# Side-chain substitutions in a minibinder against YghG

The target is lipoprotein YghG from Escherichia coli.

Target sequence: CASHNENASLLAKKQAQNISQNLPIKSAGYTLVLAQSSGTTVKMTIISEAGTQTTQTPDAFLTSYQRQMCADPTVKLMITEGINYSITINDTRTGNQYQRKLDRTTCGIVKA

Starting minibinder sequence: MSEEKRKEFLEEGQLIIINFISAIVMFLRLYAFMMQDPARRAAEGDPEGFKEFRESIKDFKRKLKRTVKNQTKELFEDLEKLYEEIKAA

The predicted pose of the binder on its target:
Amino acid sequence: CASHNENASLLAKKQAQNISQNLPIKSAGYTLVLAQSSGTTVKMTIISEAGTQTTQTPDAFLTSYQRQMCADPTVKLMITEGINYSITINDTRTGNQYQRKLDRTTCGIVKA
Amino acid sequence: MSEEKRKEFLEEGQLIIINFISAIVMFLRLYAFMMQDPARRAAEGDPEGFKEFRESIKDFKRKLKRTVKNQTKELFEDLEKLYEEIKAA
């Protein structure tokens, strides 16, 4: 029978596939260009394009994303099911990379 | 059919439904987040913000329609496979 981890891996794969089918998604100078899964992780890659005005720094963008997603009941449920999210921004202007992971720890989900 | 097998079928059905709901909800949350800045700038009277917000809505509408269609198809394909598995058990 399927283990809890095997179910989380299937959910992560299906989420990444659905997101990937709808790429690119562009707003405010950031473009989501890749969505993949690895084990129980949903990996998302965003670029911040040269010559496009951004209203937030990559770090501020990721902090806002983390705060909003960690507060969402469905995201909390997915994390409780064993999924985690890894979001990477590659800033093409500077070559810098920024990363944020959403999991039980970083979202402050208390174990019962 | 054994009790263990019944539990496996129930869990499989629950996962099929959760996957359907989560795919749609996660897409909605992602798009809502991405639209926040253009929406704010449009509310502040920025014509470029308004233009970007309108384009985001058009893109969202198209992609949401595609997502719902694809996920509904996947849902019923998965439910049909489950039905056949139960019937064969």

However plausible they look, the structures and binding effects described here are computed predictions, not measurements.

## Design 1: M34F

With M34F, the binder's predicted grip on the target tightens relative to the starting design. On the binder's first helix, M34 lies against target residues I25, K26 and S27 and makes a backbone hydrogen bond to S27. Phenylalanine keeps all of this and also reaches the target's F61.

The broad, rigid ring probably bridges the target's strand and neighbouring helix better than the flexible methionine does. M34F is carried forward, and this design becomes the reference, the best so far and the basis for the next substitution.

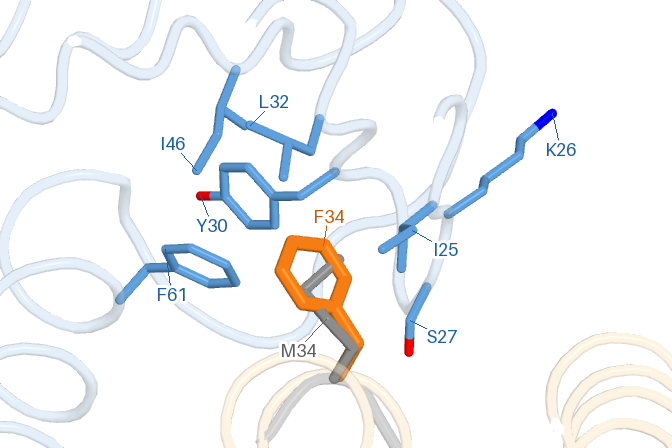
M34F, with the old side chain in gray, the new one in orange and target residues, including I25, K26, S27 and F61, in blue. Only one of the repeated predictions is pictured each time, with dashes for its possible hydrogen bonds; the text goes by what most predictions agree on, which may be fewer bonds.

## Design 2: R29F

When R29F is evaluated, it helps predicted binding. R29, on the binder's first helix, touches the target's M69 and forms a salt bridge with its D72. Phenylalanine gives up the charge pairing, but stays against both residues and adds the target's Y65 and Q68.

An exposed salt bridge is often worth little because water competes for both charges, so burying a ring here may be the better trade. Nearby, a hydrogen bond to the target's N18 passes from binder A23 to binder N19. R29F joins M34F in the reference.

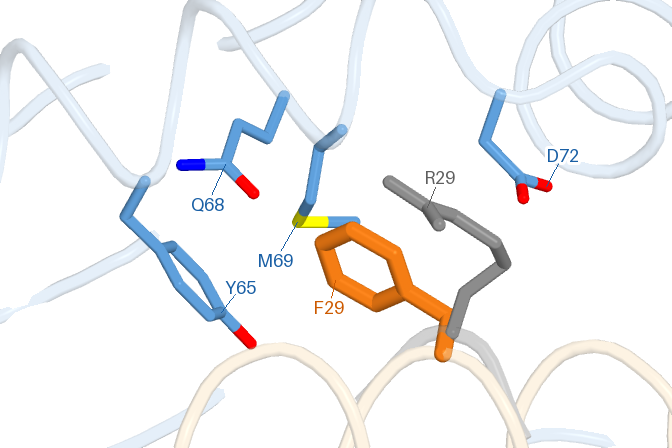
R29F beside target residues Y65, Q68, M69 and D72.

## Design 3: F33M

Following F33M, the target is expected to be bound far worse than by the reference. One helical turn from position 29, the binder's F33 rests against target residues F61, S64, Y65 and Q68. Methionine loses Q68, and neighbouring contacts go too: binder F29 leaves target D72, and binder L30 leaves target Y65.

Methionine is also hydrophobic, so the ring's shape seems to matter, perhaps by fitting the target's aromatic residues and bracing the side chains around it. F33 stays.

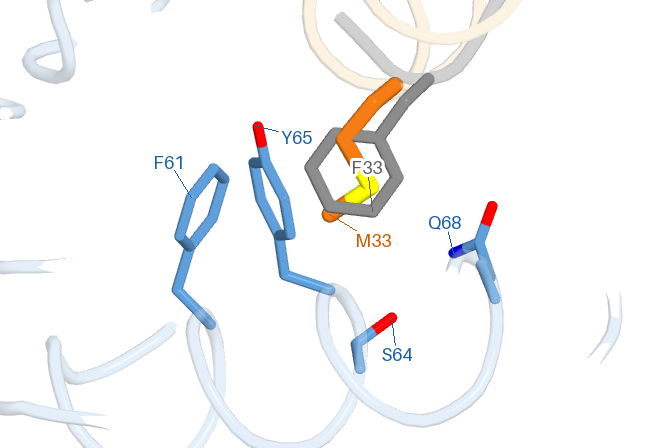
F33M among target residues F61, S64, Y65 and Q68.

## Design 4: F29N

Due to F29N, the modelled interaction is severely undermined. The binder's F29 covers target residues Y65, Q68, M69 and D72. Asparagine replaces that packing with a backbone hydrogen bond to Q68 and a hydrogen bond to D72.

These bonds apparently cannot repay the loss of buried surface. Both arginine and asparagine offer D72 a polar partner and both fare worse than phenylalanine, which suggests that this patch rewards nonpolar coverage. The reference keeps F29.

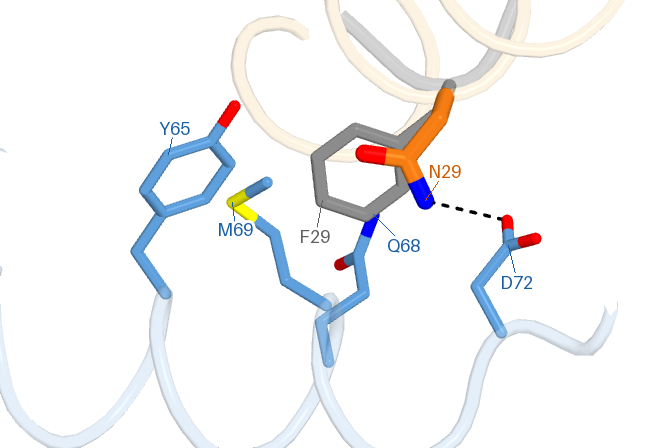
F29N with target residues Y65, Q68, M69 and D72.

## Design 5: Q71E

Q71E is predicted to render the binder less potent than the reference at binding the target. Q71, on the binder's second helix, forms a hydrogen bond with the target's N18. Glutamate only grazes N18 and the target's K14, and the bond from binder N19 to N18 also disappears.

Glutamine's side chain can both donate and accept hydrogen bonds, whereas charged glutamate only accepts them and is costlier to strip of water. With no salt bridge to K14, that cost probably goes unpaid. Q71 is retained.

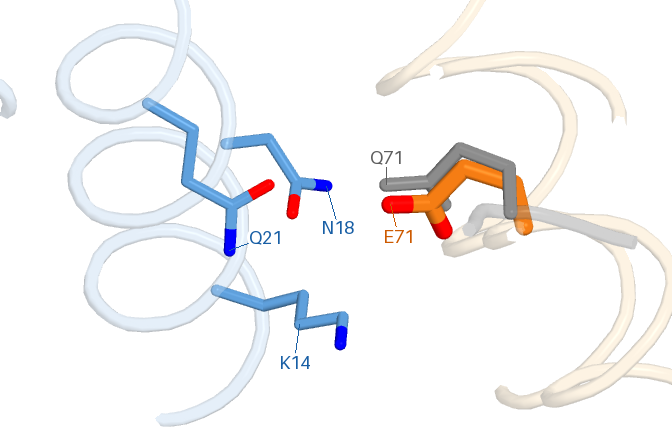
Q71E near target residues K14, N18 and Q21.

## Design 6: F34I

For F34I, the direction of predicted binding is sharply downward. In the reference, the binder's F34 nestles among target residues I25, K26, S27, Y30, L32 and F61. Isoleucine keeps only the I25 contact and the backbone hydrogen bond to S27. The whole binder shifts, and its distant L15 loses the target's N7 and L11.

Isoleucine is short and branches close to the backbone, so it likely lacks the reach of either methionine or phenylalanine. The substitution is dropped.

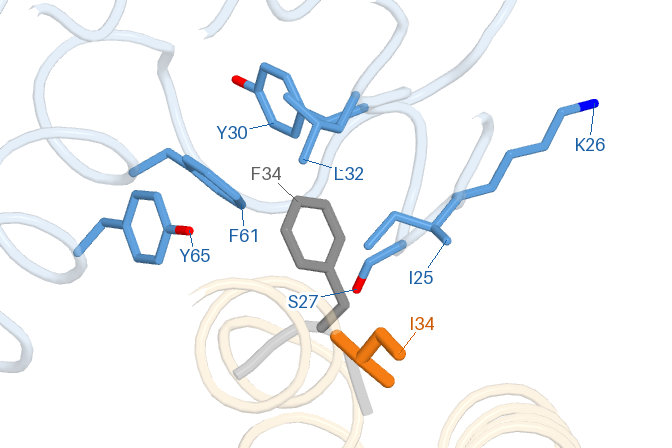
F34I with surrounding target residues, including I25, S27, Y30, L32 and F61.

## Design 7: V25G

The modelled grip of the V25G variant on the target tightens. V25, on the binder's first helix, sits against the target's T74, which glycine scarcely reaches. Elsewhere, binder I18 moves from target L77 to E81, binder M26 gains target Q15, and binder N19 loses its hydrogen bond to target N18.

The contacts do not clearly explain the gain, especially as glycine usually destabilizes a helix. Removing valine's bulk may let the helix settle more comfortably. V25G enters the reference alongside M34F and R29F.

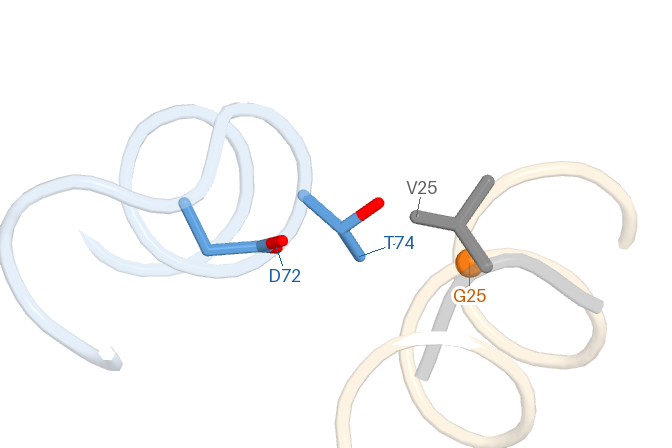
V25G opposite target residues D72 and T74.

## Design 8: Y31I

On evaluation, Y31I neither helps nor hurts computed binding appreciably. Y31, on the binder's first helix, leans on the target's I25, while isoleucine finds no lasting partner on the target. Among other small changes, the binder's F60 comes into contact with I25.

That replacement may offset the loss, or the tyrosine may contribute little to begin with. With no clear advantage to the change, the reference keeps Y31.

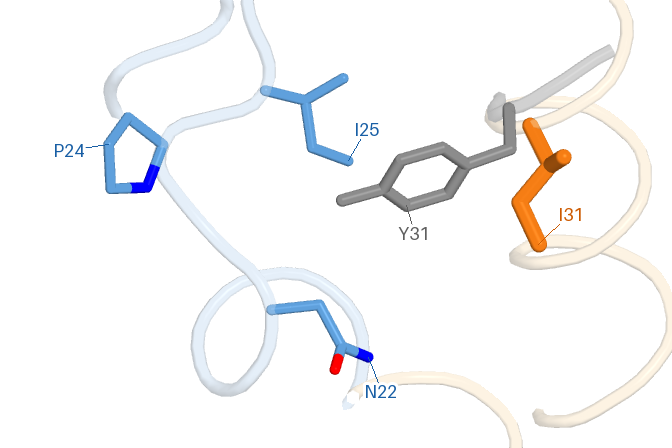
Y31I near target residues N22, P24 and I25.

## Design 9: F29Y

Following F29Y, the target is predicted to be bound worse than by the reference. Tyrosine preserves the ring's contacts with target residues Y65, Q68, M69 and D72, and adds hydrogen bonds to the backbone of Y65 and M69. Further along, however, binder F34 loses target L32, and binder D37 loses its hydrogen bond to target T55.

A buried hydroxyl must shed water and find room, which may cost more than its new bonds return. As with asparagine, extra hydrogen bonds at this position bring no predicted benefit, and F29 remains.

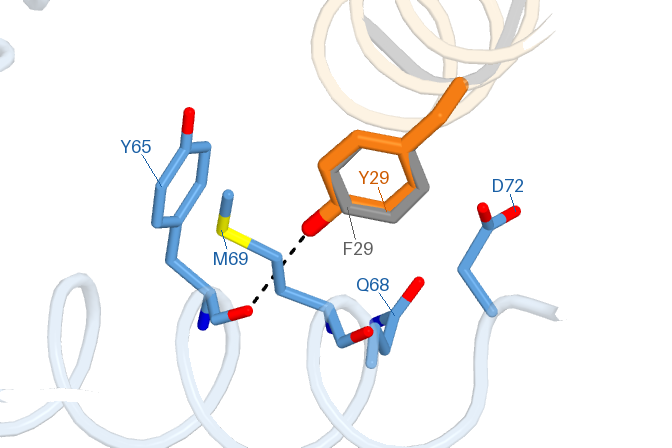
F29Y against target residues Y65, Q68, M69 and D72.

## Design 10: Q71H

With Q71H, the modelled interaction is essentially undisturbed. The hydrogen bond from binder Q71 to the target's N18 gives way to a histidine ring resting against the same residue.

That particular bond therefore looks dispensable. Histidine is mostly uncharged and, like glutamine, stays in contact with N18, which supports the idea that glutamate's difficulty comes from its charge. The reference is unchanged.

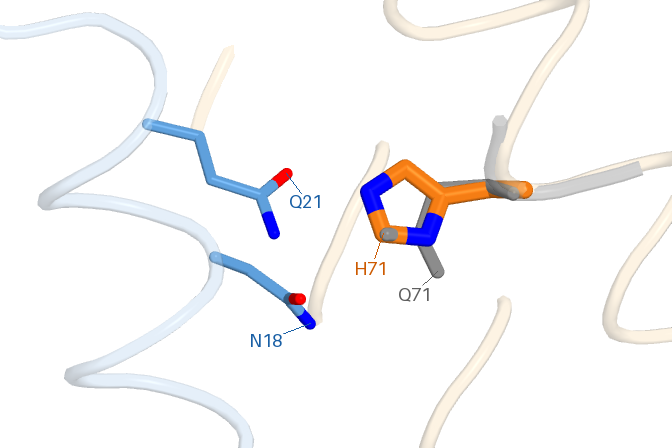
Q71H beside target residues N18 and Q21.

## Design 11: F27L

F27L may render the binder slightly more potent than the reference in predicted binding. At this position on the first helix, both phenylalanine and leucine touch the target's N22. Nearby, binder S22 gains a hydrogen bond to target Q15, and binder M26 exchanges target Y85 for V75.

Those shifts also accompany Q71H, which brings no gain, so they do not settle the cause. Leucine favors helices and may simply provide the same contact with less bulk. F27L is carried into the reference.

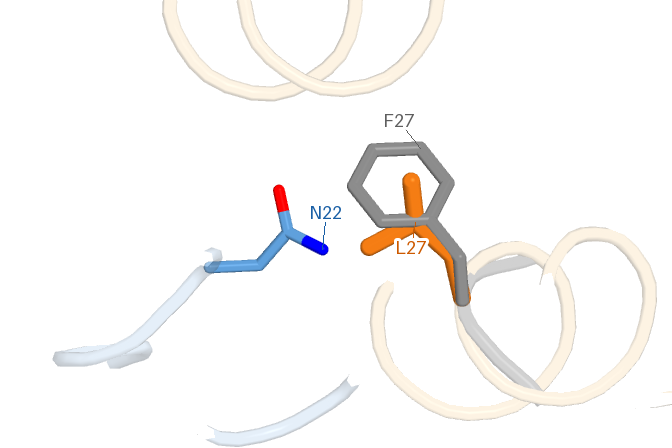
F27L next to target residue N22.

## Design 12: T67V

For T67V, predicted binding shows no clear movement up or down. T67, on the binder's second helix, forms a hydrogen bond with the target's N22. Valine has a similar shape but no hydroxyl, and only brushes that residue.

The binder's K63 and R66 also form hydrogen bonds with N22, which may explain why losing this one matters little. The reference keeps T67.

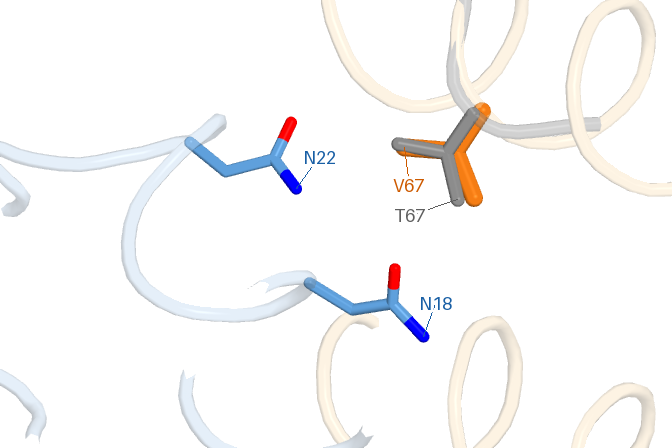
T67V near target residues N18 and N22.

## Design 13: F34W

The predicted grip of the F34W variant neither tightens nor loosens noticeably. Tryptophan retains phenylalanine's contacts with target residues I25, K26, S27 and F61. It also reaches the target's L32, I46 and Y65, and forms hydrogen bonds with the backbone of its I25 and Y30. Meanwhile, binder D37 loses its bond to target T55.

The site appears to have room for a larger aromatic, but the cost of fitting it and burying its polar nitrogen may cancel the added contact. F34 stays in the reference.

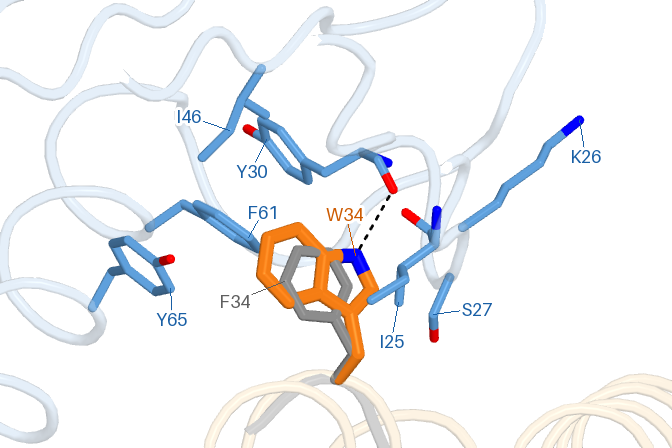
F34W among target residues including I25, Y30, I46, F61 and Y65.

## Design 14: A23G

When A23G is evaluated, it does little to help or hurt predicted binding. A23, on the binder's first helix, lies against the target's N18, and glycine all but loses that contact. Elsewhere, binder E52 gains hydrogen bonds to the target's S27 and the backbone of its A28.

Either the methyl group adds little or the distant bonds compensate for it. A23G is not carried forward.

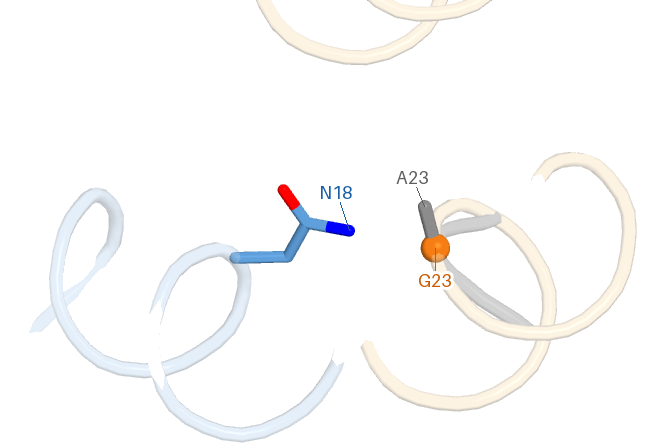
A23G facing target residue N18.

## The final design

The best design overall is design 11, which combines V25G, F27L, R29F and M34F. It is predicted to bind far better than the starting design, and its interface is modelled with confidence.

Final sequence: MSEEKRKEFLEEGQLIIINFISAIGMLLFLYAFFMQDPARRAAEGDPEGFKEFRESIKDFKRKLKRTVKNQTKELFEDLEKLYEEIKAA

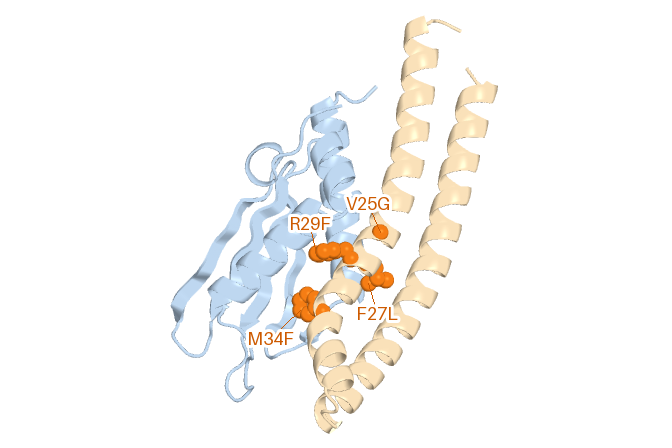
The whole final complex, with the target in pale blue, the binder in pale orange and the side chains that differ from the start as orange spheres.

## What YghG wants from a binder

The predictions favor an aromatic cluster at binder positions 29, 33 and 34, covering the target from F61 to D72 and along the strand from I25 to S27. Phenylalanine suits all three, and tryptophan does about as well at 34. The predictions disfavor arginine, asparagine or tyrosine at 29, methionine at 33, and methionine or especially isoleucine at 34, so shape appears to count as well as hydrophobicity.

Beside this cluster, less bulk is favored: glycine over valine at binder position 25 and, slightly, leucine over phenylalanine at 27. Positions 23, 31 and 67 each tolerate the one substitution tried. At 71, glutamine and histidine serve about equally, while glutamate is best avoided.

The binder's L15, I18, M26 and L30 supply further packing, its K63 and R66 bond to the target around N22, and its E74 pairs with the target's K14, though none of these is varied here. Across the series, the predictions reward well-fitted rings more reliably than added hydrogen bonds.